Fitting a minibinder to RecX

The site on regulatory protein RecX from Adlercreutzia poses a problem in mixed chemistry. Phenylalanine, leucine and alanine form a greasy patch, while charged side chains of both signs and exposed backbone lie around it. A binder has to cover the nonpolar surface without stranding the polar groups nearby.

The target sequence was: MEVDIETLGATEQQDAAFAKVLRCASAAEQSSLKMRKKLSDAGFSSDAIEFALQKAQRVGAIDDVRYAECLVRSHALAGKGMEFAKREVAALGLDIDDLEAYQAYQDAGEHAHIEAAYDILSRHPIRARDARAAAFRKLLAKGYRGDIASKAVSLWMEQRDNGV

The starting design, a 72-residue helical minibinder, was: DPPLSDEQLARFAAHIRERIRIHLKKATPGEQEEIFRIMLGALPPSRRETFIRVFGEVMEELAAEAAASGEN

Predicted structure:
Amino acid sequence: MEVDIETLGATEQQDAAFAKVLRCASAAEQSSLKMRKKLSDAGFSSDAIEFALQKAQRVGAIDDVRYAECLVRSHALAGKGMEFAKREVAALGLDIDDLEAYQAYQDAGEHAHIEAAYDILSRHPIRARDARAAAFRKLLAKGYRGDIASKAVSLWMEQRDNGV
Amino acid sequence: DPPLSDEQLARFAAHIRERIRIHLKKATPGEQEEIFRIMLGALPPSRRETFIRVFGEVMEELAAEAAASGEN
Repeated sequence: MEVDIETLGATEQQDAAFAKVLRCASAAEQSSLKMRKKLSDAGFSSDAIEFALQKAQRVGAIDDVRYAECLVRSHALAGKGMEFAKREVAALGLDIDDLEAYQAYQDAGEHAHIEAAYDILSRHPIRARDARAAAFRKLLAKGYRGDIASKAVSLWMEQRDNGV
Repeated sequence: DPPLSDEQLARFAAHIRERIRIHLKKATPGEQEEIFRIMLGALPPSRRETFIRVFGEVMEELAAEAAASGEN
């Protein structure tokens, strides 16, 4: 028989919920949205969840702006586009244009983004019969906007036609 | 858990120092003790000695910063 969180008193749930937030945040940045889902899935009451998140935000263990900055930086370092990061940042109620990491990404310019997308195609051989369509879908799956993806695919197809 | 190399422990120490400083800067003394217990209890034995040392170092740094500000 496992201890059921639902059988804990209100104060015990609050303390346990905060401890879980702290443990997760110690390992990596966490958003309030993701932590709310994790705590709900673990069986905590809505009151315990909100108490724990408010306490975590006050002490700085949870900070959605800091999480969003980390998310954007992580995508950039991984050579990904930003379309998935935009969706997640918007779900937090934040404007991605206000993030320093996104401003830095945008300052690199369209050419840098096309080059990063091209590098993905160069490193991963595509054997599909319709190589252009497959390369395009691969870049969309990596979070690139369609116009950047299309330009990178065109550049990549040009290099293939030249014999390599 | 298996023992960690000096390099692994150094990487852990750098990571956890950043996390500890973030969590303690706005915490009350009671919350700082609570945070210590929670974080320590979540660690495998191989990391606990390093965590305790780093936590103490951050506490000393924060105390020194408060004393230097004259706003104690």

All structures and binding outcomes here were computed, and none was tested in the lab. The binder met RecX through its first two helices. In each trial, a script mutated the best design so far, the incumbent, and the variant was compared with it.

The first trial was I35→V, in the binder's second helix, where isoleucine rested against the target's L22. Predicted affinity was lower. Valine still reached that leucine, but with one carbon fewer it probably filled the space less well.

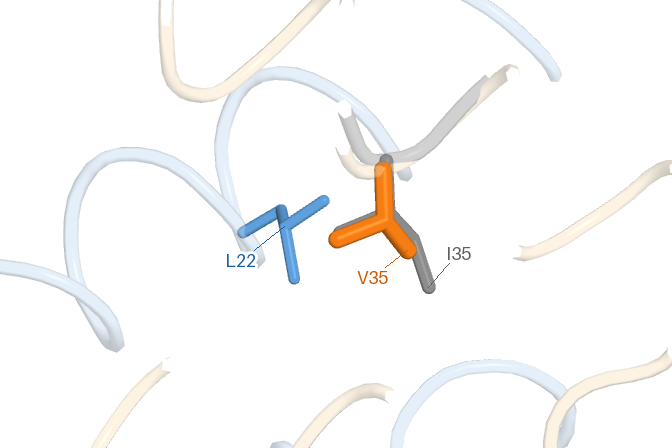
I35→V beside the target's L22, with the old side chain in gray, the new one in orange and target residues in blue. Each close-up shows one of several predicted models, with close polar atoms joined by dashes; the text follows the consensus of the predictions, so the two can differ.

Trial 2 made L40→Y, also in the second helix, at a position with no lasting contact with RecX. The variant was predicted to bind more tightly and became the incumbent. Tyrosine stayed off the target too, though the binder's I35 gained contact with the target's F18. The effect may have been indirect, through the seating of the helix.

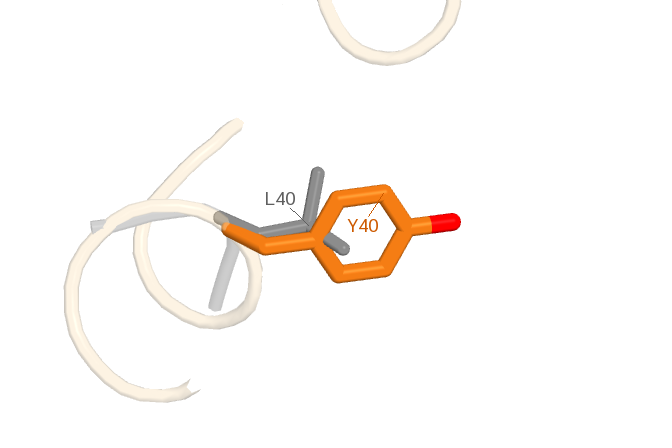
L40→Y, with no target residue near enough to be drawn.

Trial 3 tried I35→M, replacing an isoleucine that now touched both F18 and L22 of RecX. Predicted affinity fell. Methionine kept both partners, and the binder's M39 picked up the target's L22, so lost contacts were not the explanation. Taken with valine, the result suggested a preference for isoleucine's particular size and branched shape.

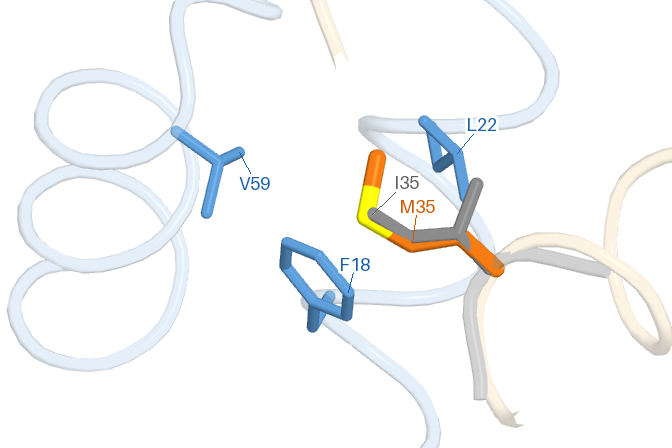
I35→M among the target's F18, L22 and V59.

In trial 4 the mutation was E34→D. This second-helix glutamate formed a salt bridge with the target's K55 and lay against F18, close to the like-charged D15. The variant was predicted to bind far more weakly. Aspartate held no steady contact, and the binder's I35 lost the target's F18. The charge was unchanged, so the shorter reach was the likely trouble.

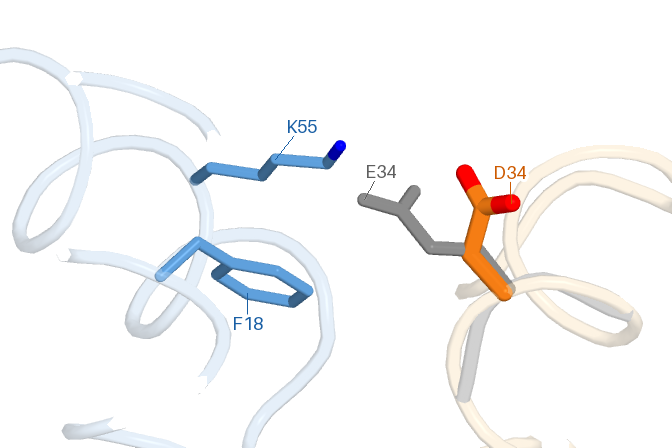
E34→D near the target's F18 and K55.

Trial 5 moved to the first helix with R19→Y. The arginine hydrogen-bonded to the backbone of the target's A25, touched S26 and paired with E29, despite the nearby positive R66. Predicted affinity dropped sharply. Tyrosine lay against A25 and S26 without the hydrogen bond or salt bridge, and the binder's H23 lost the target's L22 and A25. A ring was apparently a poor substitute for a long, charged hydrogen-bond donor.

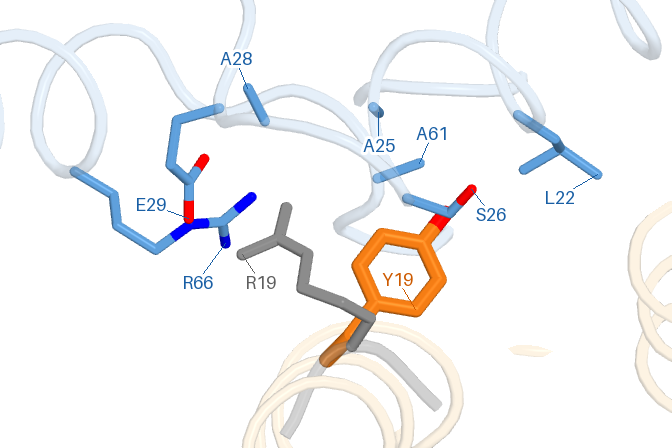
R19→Y with target residues including A25, S26, E29 and R66.

Trial 6 tested E31→Q at a second-helix glutamate that formed a salt bridge with the target's R58. Predicted affinity was much lower, and the variant could not be placed reliably on RecX. Glutamine has nearly the same shape but no charge, which pointed to the ion pair, although the uncertain structure left the details unknown.

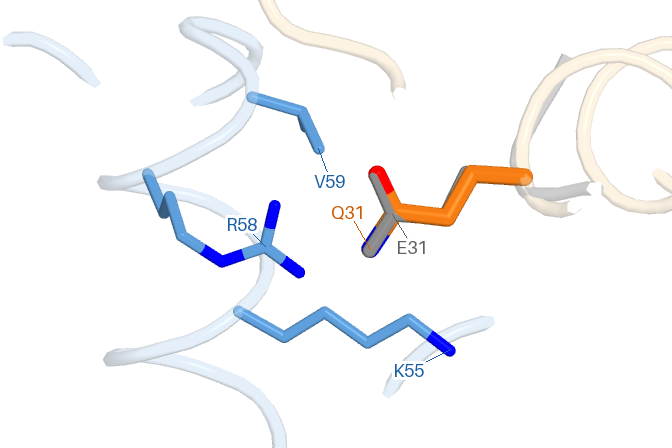
E31→Q, with the variant overlaid on the earlier design's pose, near the target's K55, R58 and V59.

With R19→I, trial 7 again replaced the arginine that engaged the target's A25, S26 and E29. This variant was predicted to bind more weakly. Isoleucine touched only S26, and the binder's H15 lost its hydrogen bond to that residue's backbone. Like tyrosine, it could not pair with E29, a plausible shared cause.

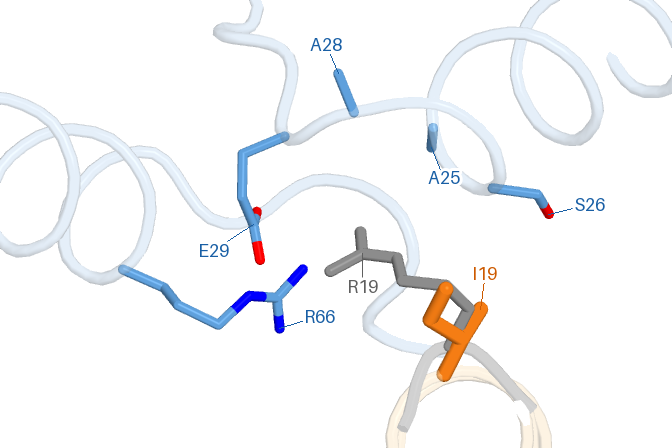
R19→I beside the target's A25, S26, E29 and R66.

Trial 8 combined H23→F and L24→N in the first helix. The histidine touched the target's L22, A25, S26 and A61, while the leucine had no regular partner on RecX. Predicted affinity rose, and both mutations were carried forward. Phenylalanine settled against the target's V59 and A61, and asparagine stayed clear. The binder's I22 traded the target's R66 for G60, its I35 gained V59, and its I38 lost F18. A nonpolar ring may have suited this largely nonpolar spot, but neither mutation was tested alone.

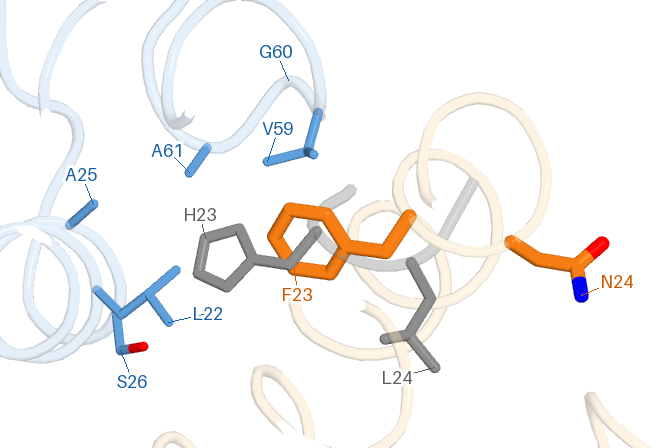
H23→F and L24→N, with the target's L22, A25, S26, V59, G60 and A61.

Trial 9 made F55→W in the binder's third helix, where the phenylalanine did not engage the target. Tighter binding was predicted, making this the new incumbent. Tryptophan also stayed off RecX, but the interface shifted. The binder's R19, I22 and F23 gained the target's S26, R66 and L22 respectively, while its F23, K26 and A27 left V59. The larger ring may have adjusted the binder's internal packing.

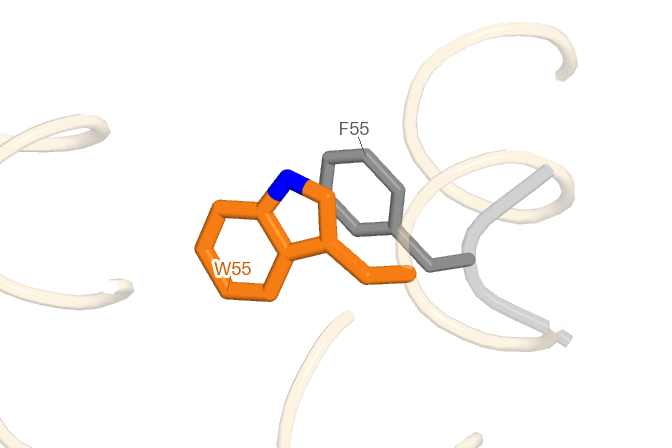
F55→W, which has no target residue within drawing range.

Trial 10 added a hydroxyl through F23→Y, on a ring then nestled among the target's L22, A25, S26 and A61. Predicted affinity was essentially unchanged, and the incumbent stayed. Tyrosine kept a similar seat and hydrogen-bonded to the backbone of A25 and S26. Those bonds may only have repaid the cost of taking polar groups out of water.

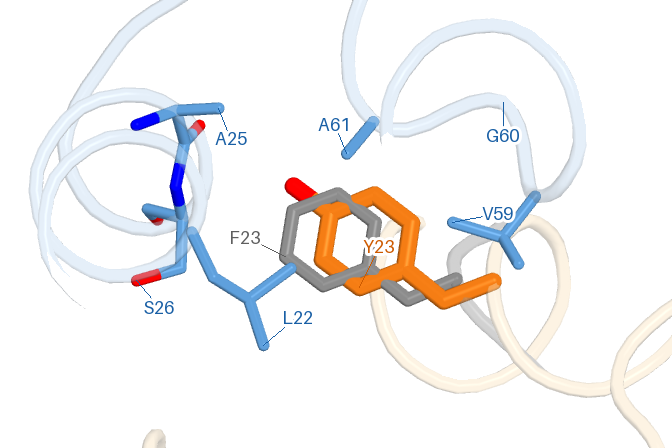
F23→Y among the target's L22, A25, S26, V59, G60 and A61.

Trial 11 paired E34→D with I35→V, shortening both the glutamate that met the target's K55 and F18 and the isoleucine that met L22. The pair was predicted to bind more weakly. Aspartate managed the K55 salt bridge this time but missed F18, and valine kept L22. Each mutation had been unfavorable alone in an earlier design, so both may have contributed.

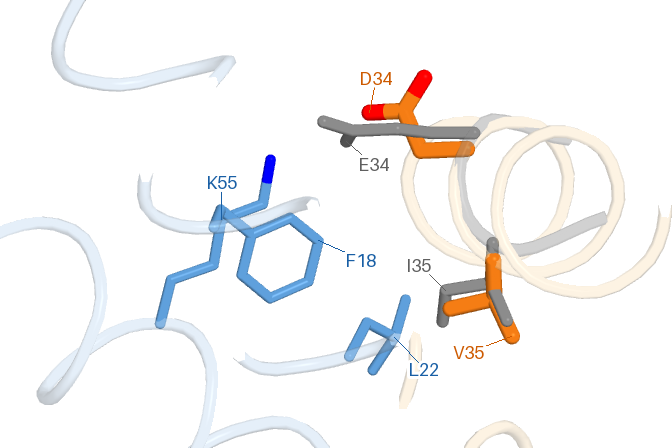
E34→D and I35→V facing the target's F18, L22 and K55.

In trial 12, E34→Y put a ring in place of the same glutamate, the partner of the target's K55 and F18. Predicted affinity was lower. Tyrosine touched F18 and L22 and hydrogen-bonded to the backbone of D15, but the salt bridge was gone and the binder's I38 lost the target's F18. Glutamate seemed to work by combining charge with enough length to lie along F18.

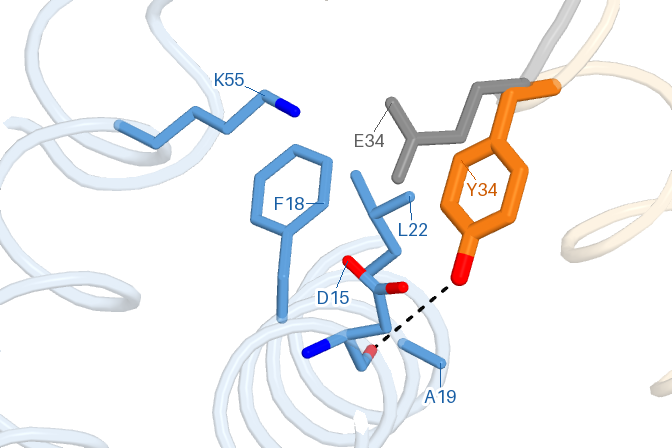
E34→Y with the target's D15, F18, A19, L22 and K55.

Trial 13 was I22→L, at a first-helix residue leaning on the target's G60 and R66. The variant was predicted to bind about as tightly as the incumbent, which was retained. Leucine kept R66 but not G60, and the binder's A27 gained the target's V59. Either isomer could apparently supply a nonpolar surface beside the arginine.

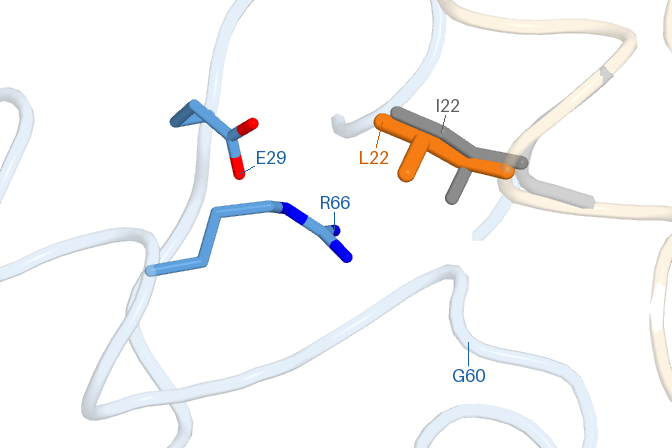
I22→L near the target's E29, G60 and R66.

Trial 14 changed two first-helix residues, H15→F and F23→L. The histidine hydrogen-bonded to the backbone of the target's S26, and the phenylalanine touched L22, A25, S26 and A61. Predicted affinity went down. The new F15 lay against the target's S26 and A27 with no hydrogen bond, while the new L23 touched only V59 and A61. Losing either the polar bond or the ring at 23 could have been responsible.

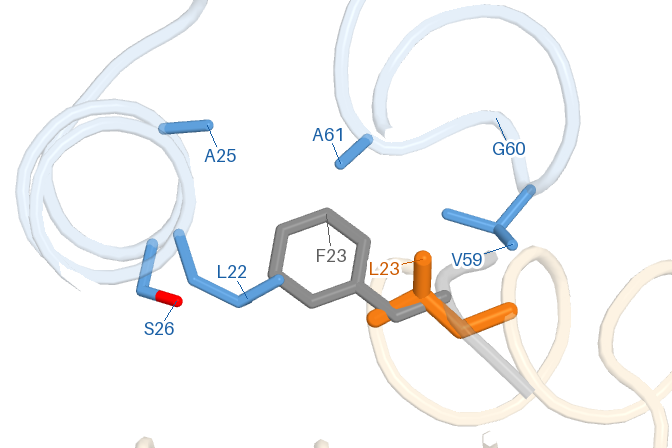
F23→L among the target's L22, A25, S26, V59, G60 and A61.

Trial 15 joined E34→D to I38→L in the second helix. The glutamate engaged the target's K55 and F18, and the isoleucine covered F18, A19 and L22. Far weaker binding was predicted. Aspartate kept only the salt bridge, while leucine retained isoleucine's partners. Since E34→D had been costly alone, the drop could not be pinned on leucine.

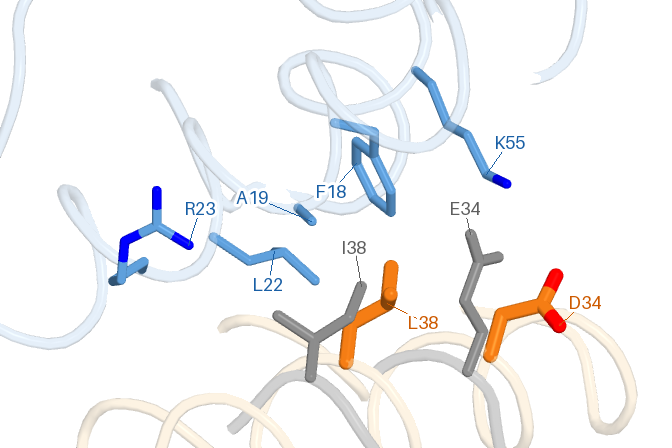
I38→L and E34→D with the target's F18, A19, L22, R23 and K55.

Trial 16, E31→G, removed the side chain that paired with the target's R58. Predicted affinity declined. Glycine made no persistent contact, although the binder's H15 gained a hydrogen bond to the backbone of the target's A27. As with glutamine, the missing charge was the likely cause, and glycine can also loosen a helix.

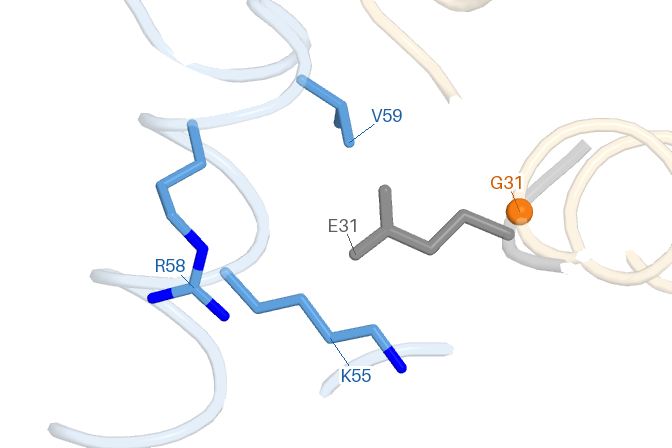
E31→G near the target's K55, R58 and V59.

Trial 17 brought together I22→E and I38→F. The first isoleucine touched the target's G60 and R66, and the second F18, A19 and L22. The variant was predicted to bind much more weakly. Glutamate formed a salt bridge with R66 but lost G60, and phenylalanine kept the same neighbors. Desolvating the acid or crowding in the ring may have outweighed the new ion pair, but the two effects could not be separated.

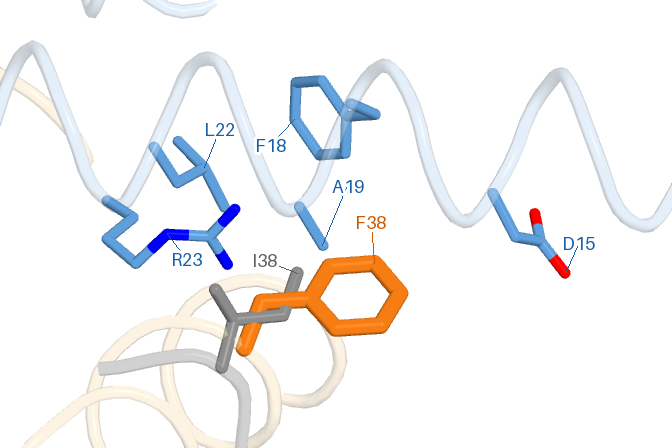
I38→F against the target's D15, F18, A19, L22 and R23.

The best design overall came from trial 9 and carried H23→F, L24→N, L40→Y and F55→W. Its interface was modeled with confidence, and its predicted affinity was far higher than the starting design's.

Its sequence was: DPPLSDEQLARFAAHIRERIRIFNKKATPGEQEEIFRIMYGALPPSRRETFIRVWGEVMEELAAEAAASGEN

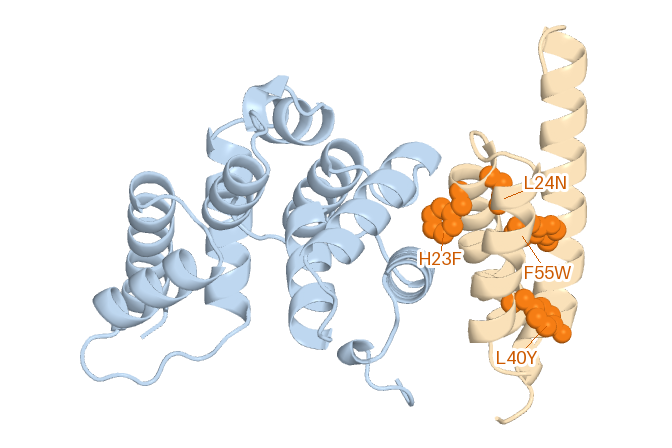
The final complex, with RecX in pale blue, the binder in pale orange and side chains that differ from the start as orange spheres.

For this site, the predictions favor a nonpolar center flanked by well-matched charges. On the binder's first helix, that means arginine at 19 for the target's E29 and A25 backbone, isoleucine or leucine at 22 beside the target's R66, and phenylalanine or tyrosine at 23. On the second, it means glutamates at 31 and 34 for the target's R58 and K55, and isoleucine at 35 against the target's L22. The binder's H15 and I38 are sensible to keep, though they were only changed alongside other residues. Away from the interface, the predictions also favor tyrosine at 40 and tryptophan at 55. They argue against neutralizing the charges at 19, 31 or 34, shortening the acid at 34, changing the size or branching at 35, and assuming that an added hydrogen bond or salt bridge will pay for itself.